A nanobody against a staphylococcal transcription regulator

An isoleucine on a loop, flanked by hydrophobic side chains from neighbouring strands and ringed by lysines and glutamates, marked the site on this transcription regulator from Staphylococcus. The binder was a nanobody of 126 residues. All structures and effects described here came from computed assessments of the interface, not from experiment.

Target sequence: MCKAEINGIMNEYNVYQSKVIVAESYLIDHNKVEIGKIYKLNDGSEQFFKVERLKGVFAWGFRINSAEPEEGLPLALLKI

Starting nanobody: QVQLVESGGGLVQAGDSLRLSCAASGRTSSNASTGWFRQALGKEREFVAVIDLSNDDTYYTDSVKGRFTISRDNAKNTVYLQMNSLKPEDTAVYYCARKVFYRDPYTGDHKSDTYWGQGTQVTVSS

Predicted structure:
């Protein structure tokens, strides 16, 4: 495969994985996610995330490993 | 508002143990985490371990699980990193950091501030 074909395949793969994670988040019971707790992320990043609030299928909070502002992550990204 | 001082670093042989201390002064807050990060020569700073000061839950990067233990002594306002079975790959400057979580009193926004220590060198010879 040429570089353009490889990049196209990888982009399509990344979009599919994002849709799967969001779709999986609809299956997560909000009661299983505790506000104020720190969770490991299910994306291989070795990052941890403190949940401050829940909105729809997203947990809003802060990454422990970086100085990023508050962000929303799909619930399925959290290792419950 | 918060000052952190690390101690306990040094030169040891592979397989040895060390205990790092992170003494904090200034305001205390239970809505905070304190953790350890390390930076080896020529590499970016990486996460090692964190303790949630509200409930004492602990979390570790995979490469140190089972070897390192983070703990605290609340009376001394000190967080510890017990490092066992040290490897040459653990050689780095170790920094403690405290992240304090709060609400902006004017906007109500969720915010955090991070405070860093000066670092302590750990060198593990083979």
């Amino acid at each position: 495969m040429c570089k353009a074909e490889i990049n196209g395949i990888m982009n399509e793969y990344n979009v599919y994985q994002s849709k799967v994670i969001v779709a999986e988040s609809y299956l997560i019971d909000h009661n299983k996610v505790e506000i104020g707790k720190i969770y490991k992320l299910n994306d291989g990043s070795e990052q941890f995330f403190k949940v401050e609030r829940l909105k729809g299928v997203f947990a809003w909070g802060f990454r422990i490993n970086s100085a990023e502002p508050e962000e929303g992550l799909p619930l399925a990204l959290l290792k419950i | 508002q918060v000052q952190l001082v690390e101690s306990g670093g040094g030169l040891v042989q592979a397989g040895d143990s060390l205990r790092l201390s992170c003494a904090a002064s200034g305001r205390t807050s239970s809505n905070a985490s304190t953790g350890w990060f390390r930076q080896a020569l020529g590499k970016e700073r990486e996460f090692v371990a964190v303790i949630d000061l509200s409930n004492d839950d602990t979390y570790y990067t995979d490469s140190v699980k089972g070897r390192f233990t983070i703990s605290r002594d609340n009376a001394k306002n000190t967080v510890y990193l017990q490092m066992n079975s040290l490897k040459p790959e653990d050689t780095a400057v170790y920094y403690c950091a405290r992240k304090v979580f709060y609400r902006d009193p004017y906007t109500g926004d969720h915010k955090s501030d991070t405070y860093w220590g000066q670092g302590t060198q750990v060198t593990v010879s083979s």

Residues are numbered sequentially along each chain, not by an antibody scheme. The isoleucine was target I64, and its hydrophobic neighbours were I38, F48 and F62. The nanobody's CDR2 lay over target I38, F48 and I64, its CDR3 covered target F62, and its framework reached target K40, E46, F48 and N65. Each mutant was made from the best design so far, called the working design, and every change was in the nanobody.

The first mutant combined V50T in CDR2 with T114D in CDR3. V50 had rested against target I64, while T114 had no steady partner. Predicted binding was improved, and both changes were kept. T50 stayed on target I64, as suits a side chain shaped like valine, and D114 grazed target S66 and A67. Nanobody H110 also settled against target E52. Neither change could be credited separately.

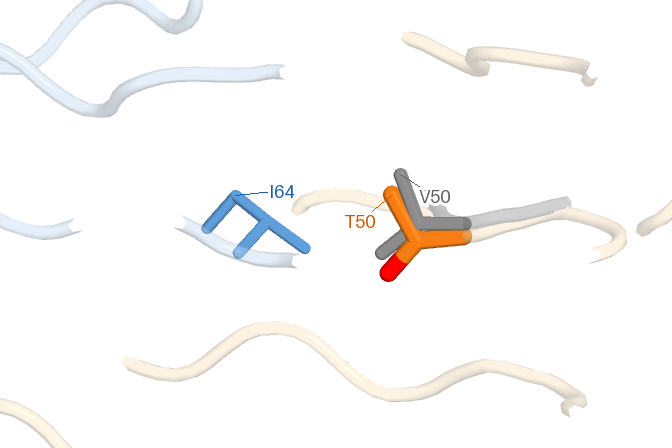
V50T beside target I64, with the old side chain in gray, the new one in orange and the target's residues in blue. Dashes in these pictures mark polar contacts in a single prediction; only those that persist from model to model count as bonds in the text.

S112Y put a tyrosine in CDR3 where a serine had touched target F62. The mutant ranked far worse and was set aside. It could not be placed on the target with confidence. The ring may have been hard to accommodate in this version of the nanobody, but no contacts were available to show why.

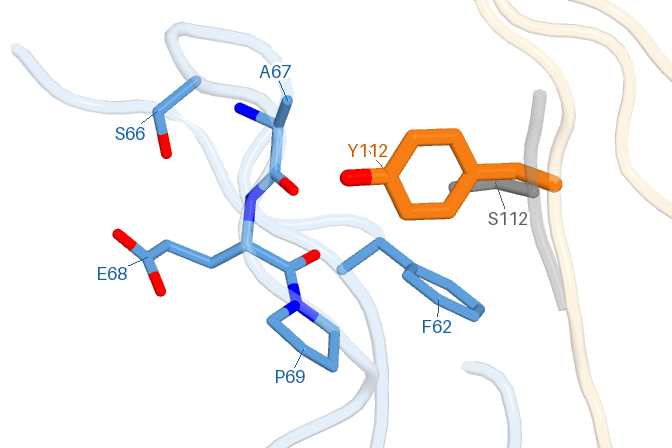
S112Y laid onto the working design's pose, near target F62 and S66 to P69.

N31V in CDR1 was paired with K99L in CDR3. N31 had formed a hydrogen bond with target K50, and K99 had lain along target I64 while bonding to the backbone of S66. The pair was predicted to be very harmful and gave no reliable pose. Neither new side chain can form hydrogen bonds, a plausible cost at either position.

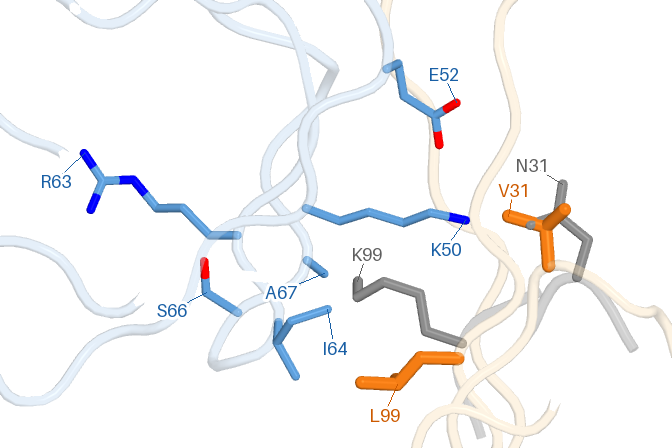
K99L and N31V laid onto the working design's pose, with target K50, I64 and S66 among the neighbours.

S33V replaced a CDR1 serine that had only brushed target I64. By the model, this mutant was far more likely to bind, and it became the working design. V33 sat snugly against the isoleucine, although nanobody N31 lost its hydrogen bond to target K50. Covering more hydrophobic surface probably outweighed that polar contact.

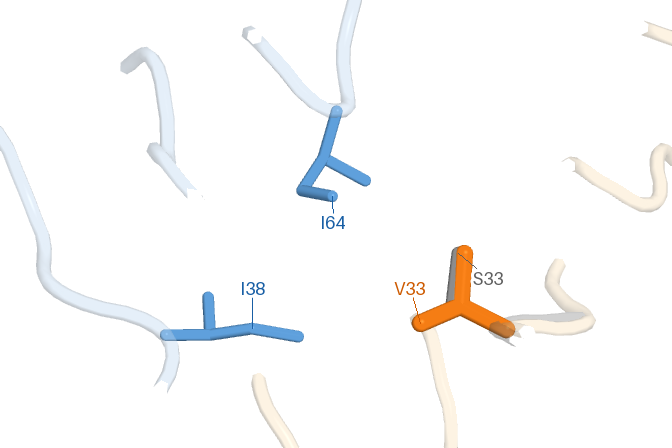
S33V with target I38 and I64.

N31D and Y59R introduced charges in CDR1 and CDR2. N31 now only skimmed target K50, whereas Y59 lay across target I38 and F48. Predicted binding was greatly reduced, and no dependable complex emerged. Arginine may have been a poor substitute for a ring on that nonpolar surface, though the aspartate could also have contributed.

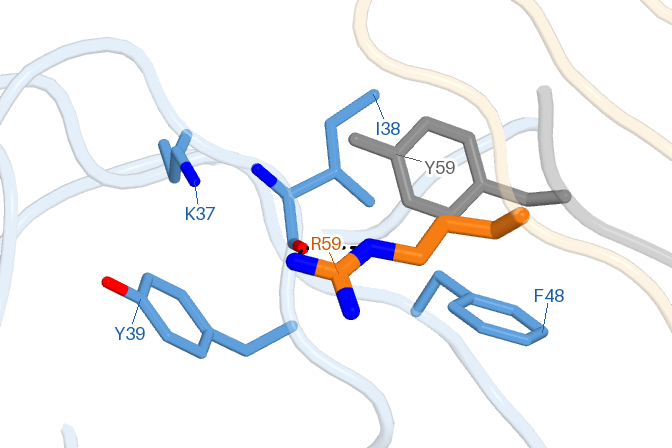
Y59R with target K37, I38, Y39 and F48.

The next mutant joined Y59F to S112Y, removing the hydroxyl from the ring on target I38 and F48 and enlarging the serine beside target F62. It ranked better, and both changes were carried forward. F59 kept the same partners. Y112 lay against target F62, A67 and E68 and formed hydrogen bonds to the backbone of A67 and E68, while nanobody H110 left target E70. That grip on the loop plausibly helped. Yet S112Y alone had ranked far worse, so its effect apparently depended on V33, F59 or both.

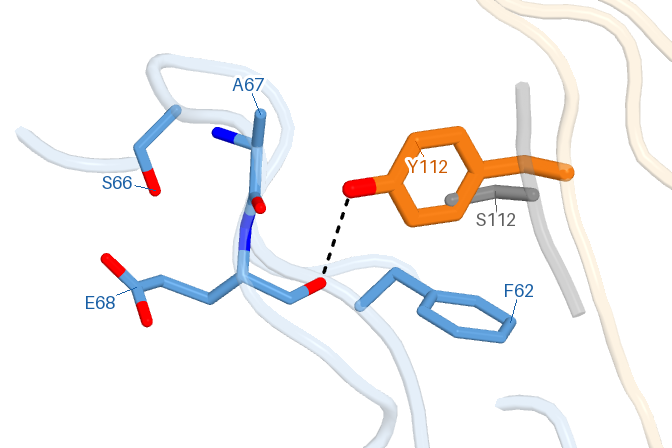
S112Y with target F62, S66, A67 and E68.

T50I and F59D together altered the CDR2 threonine on target I64 and the ring on target I38 and F48. The result was less likely to bind, by the model, and was not kept. I50 reached target F48 as well as I64, but D59 no longer touched target I38. Despite new contacts from nanobody N31, V33 and F101, the framework lost its hold on target N65 and its salt bridge to target K40. A short, charged side chain probably covered the hydrophobic patch poorly, and the nanobody may have shifted.

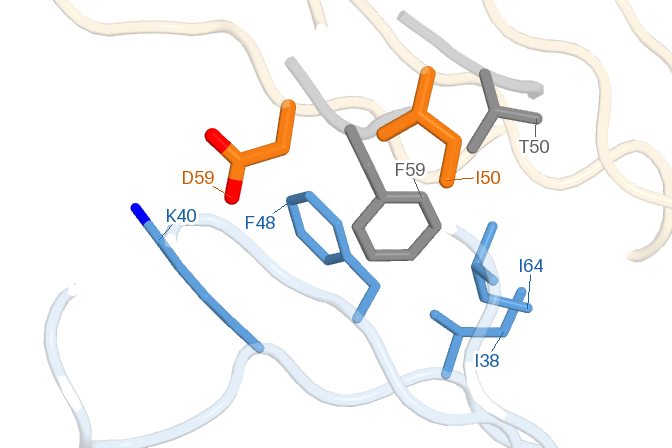
F59D and T50I with target I38, K40, F48 and I64.

T50R and F59K placed positive charges at the same positions, which faced target I64, I38 and F48. This combination ranked far worse, leaving the binding mode uncertain. Burying charges against nonpolar side chains is costly, and the nearby target K40 may have added repulsion.

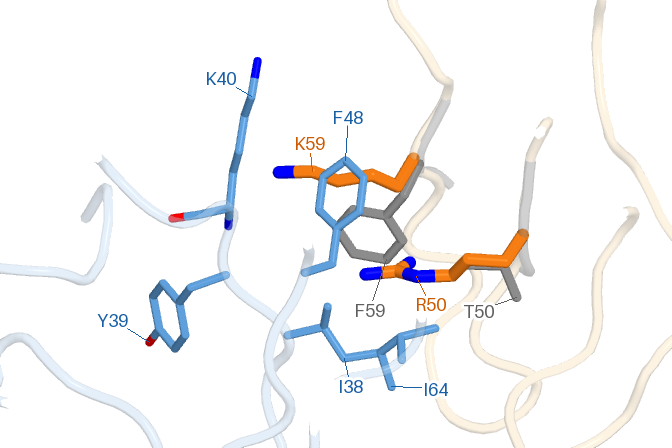
F59K and T50R laid onto the working design's pose, near target I38, K40, F48 and I64.

N55D changed a CDR2 residue in glancing contact with target K37, and the accompanying F59L replaced the ring over target I38 and F48. Predicted binding fell sharply, and the model found no convincing placement. Any attraction between aspartate and lysine was evidently insufficient. Leucine may have lacked the broad face of phenylalanine, although its effect was not isolated.

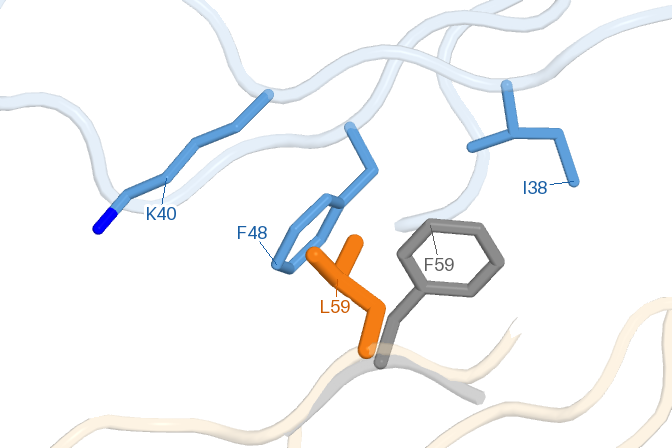
F59L laid onto the working design's pose, near target I38, K40 and F48.

D52S in CDR2 came with F101H in CDR3. D52 had leaned on target I38, and F101 on target K50 and F62. The changes were predicted to be strongly harmful, and no trustworthy pose remained. Serine is shorter than aspartate, and histidine is smaller and more polar than phenylalanine, so either could have loosened the fit.

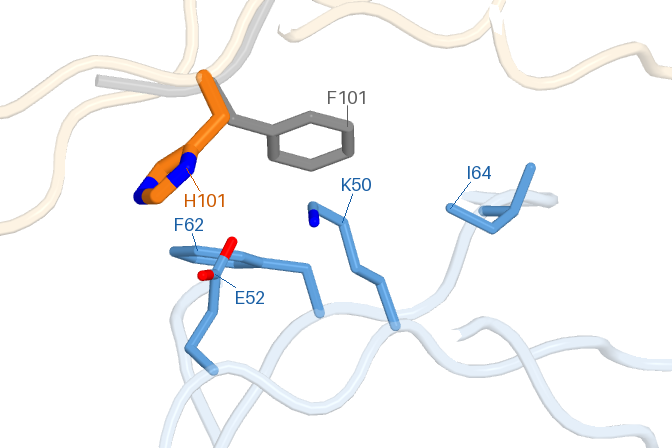
F101H laid onto the working design's pose, near target K50, E52, F62 and I64.

F59V alone exchanged the ring on target I38 and F48 for a small branched side chain. The mutant ranked far worse. V59 still touched both residues, but nanobody D52 left target I38 for a salt bridge with target K50, and framework T61 and D62 lost contacts with target E46. Gains at nanobody D57 and H110 did not compensate. Hydrophobicity alone seemed insufficient, and the ring probably helped set how the nanobody sat.

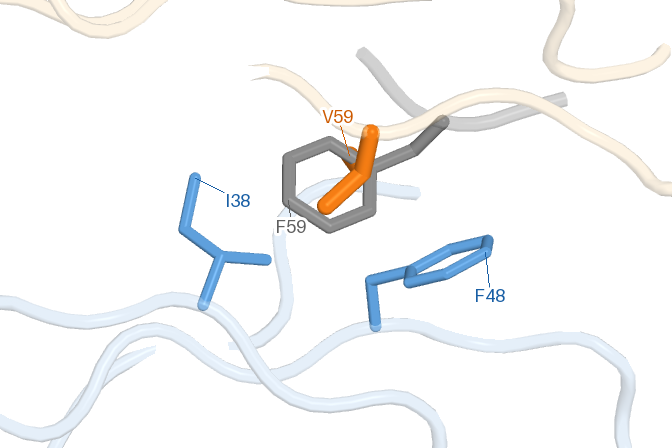
F59V with target I38 and F48.

F59L and F101L put leucine in place of the ring on target I38 and F48 and the ring on target K50 and F62. The model judged this mutant much less likely to bind and could not settle on a pose. The result was consistent with a need for flat aromatic surfaces, without showing which loss mattered more.

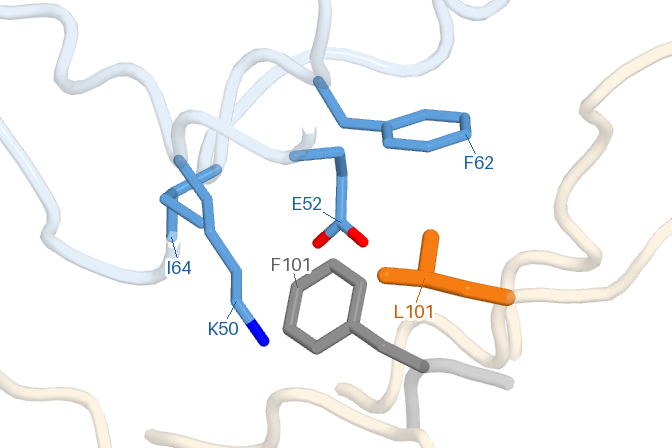
F101L with target K50, E52, F62 and I64.

V33I added one carbon to the CDR1 valine resting on target I64. Predicted binding was reduced, so valine stayed. I33 touched the same residue, and the contacts did not explain the difference. Perhaps valine already filled the available space.

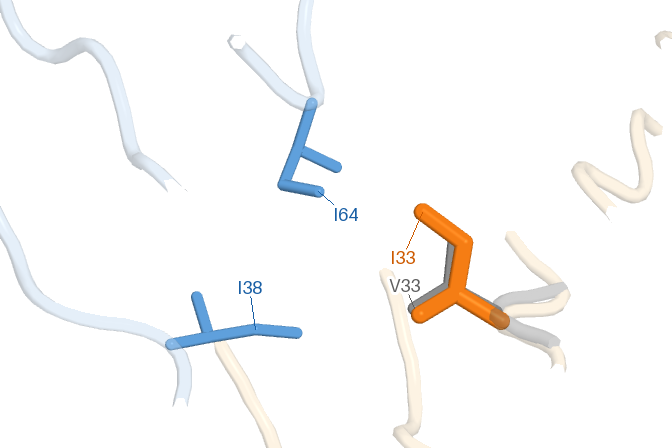
V33I with target I38 and I64.

F101W enlarged the CDR3 ring that lay against target K50 and F62. It was predicted to be very harmful. W101 kept those partners and reached target I64, and nanobody N31 regained its hydrogen bond to target K50. However, nanobody V33 and T50 both lost contact with the isoleucine. The larger ring appeared to displace side chains that had fitted it better.

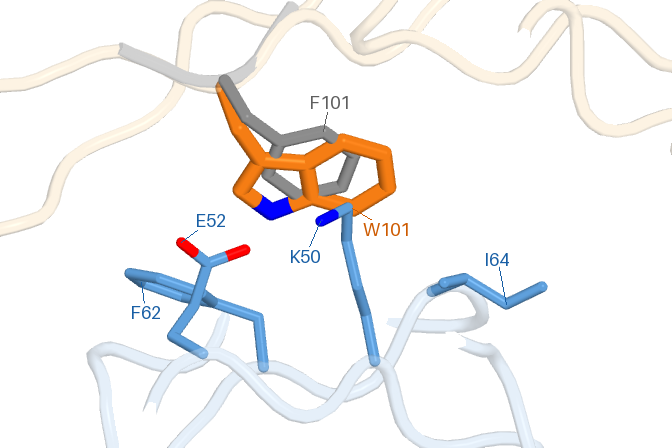
F101W with target K50, E52, F62 and I64.

N55R and H110R brought arginines into CDR2 and CDR3. N55 had scarcely reached target K37, while H110 had rested on target E52 and F62. The mutant ranked worse and was dropped. R55 formed a salt bridge with target E34, bonded to the backbone of target I35 and lay along target K37. R110 kept the histidine's partners, adding contact with target E70 and a salt bridge to target E52, but came close to target R53. That repulsion, or the cost of ordering and desolvating long side chains, may have outweighed the gains.

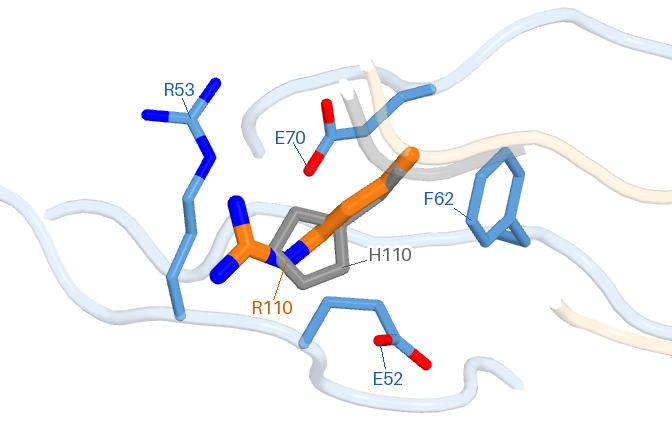
H110R with target E52, R53, F62 and E70.

F101H and Y112H substituted histidine for two CDR3 rings that shared target F62, the first also touching target K50 and the second holding target A67 and E68. Predicted binding was greatly reduced, with no credible arrangement of the complex. The smaller, polar rings probably covered target F62 less well, and H112 may have been too short to bond to the loop's backbone.

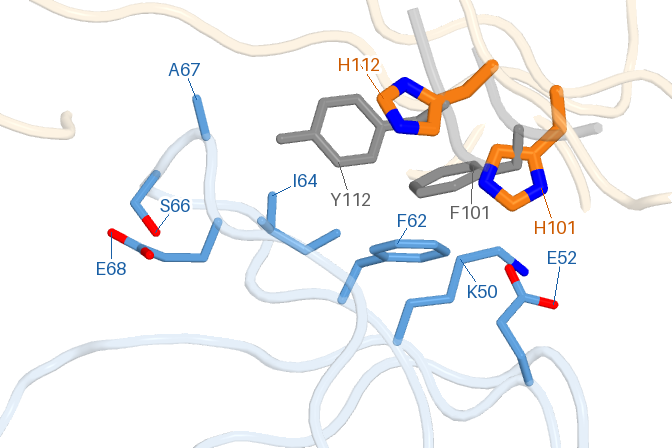
Y112H and F101H laid onto the working design's pose, near target K50, F62, A67 and E68.

F101Y added a hydroxyl to the ring on target K50 and F62, while Y112S restored serine where tyrosine had engaged target F62, A67 and E68. This mutant ranked far worse. Y101 kept its partners, but S112 touched only target F62. Nanobody V33 came away from target I64, although H110 gained a hydrogen bond to target E52. Losing the backbone bonds was a likely cost, but the added hydroxyl could not be cleared of blame.

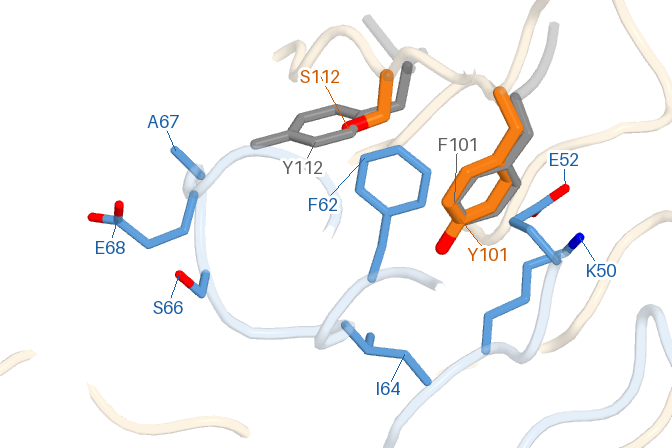
F101Y and Y112S with target K50, F62, I64, A67 and E68.

The best design overall was the working design reached with Y59F and S112Y, which also carried S33V, V50T and T114D. It ranked far better than the starting nanobody, and its interface was predicted with confidence.

Final nanobody: QVQLVESGGGLVQAGDSLRLSCAASGRTSSNAVTGWFRQALGKEREFVATIDLSNDDTFYTDSVKGRFTISRDNAKNTVYLQMNSLKPEDTAVYYCARKVFYRDPYTGDHKYDDYWGQGTQVTVSS

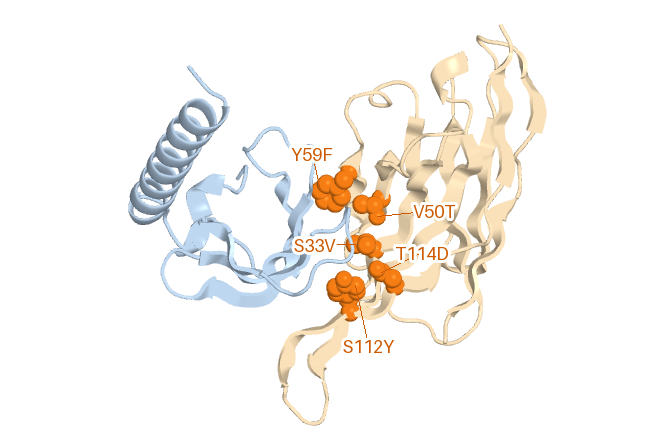
The final complex, with the target in pale blue, the nanobody in pale orange and the side chains that differ from the start as orange spheres.

The predictions favored a binder that enclosed target I64 with compact side chains, valine at 33 and threonine at 50, alongside a K99 that also bonded to the backbone of target S66. They favored aromatic rings on either side: phenylalanine at 59 over target I38 and F48, and phenylalanine at 101 against target K50 and F62. With V33 and F59 present, they favored tyrosine at 112, spanning target F62 and the backbone of A67 and E68. Around this core, nanobody D52 met target I38, H110 met target E52 and F62, F37 and F47 covered target N65, and T61 and D62 held target E46, with D62 also pairing with target K40.

The predictions disfavored charged or aliphatic replacements at binder position 59, extra bulk at 33 or 101, and every mutant that put a smaller side chain at 101, though many of these changes were seen only in pairs. New salt bridges at the rim did not ensure a better rank. By the model, this target preferred a closely sized fit over its hydrophobic patch, supported by hydrogen bonds to the backbone of the adjoining loop.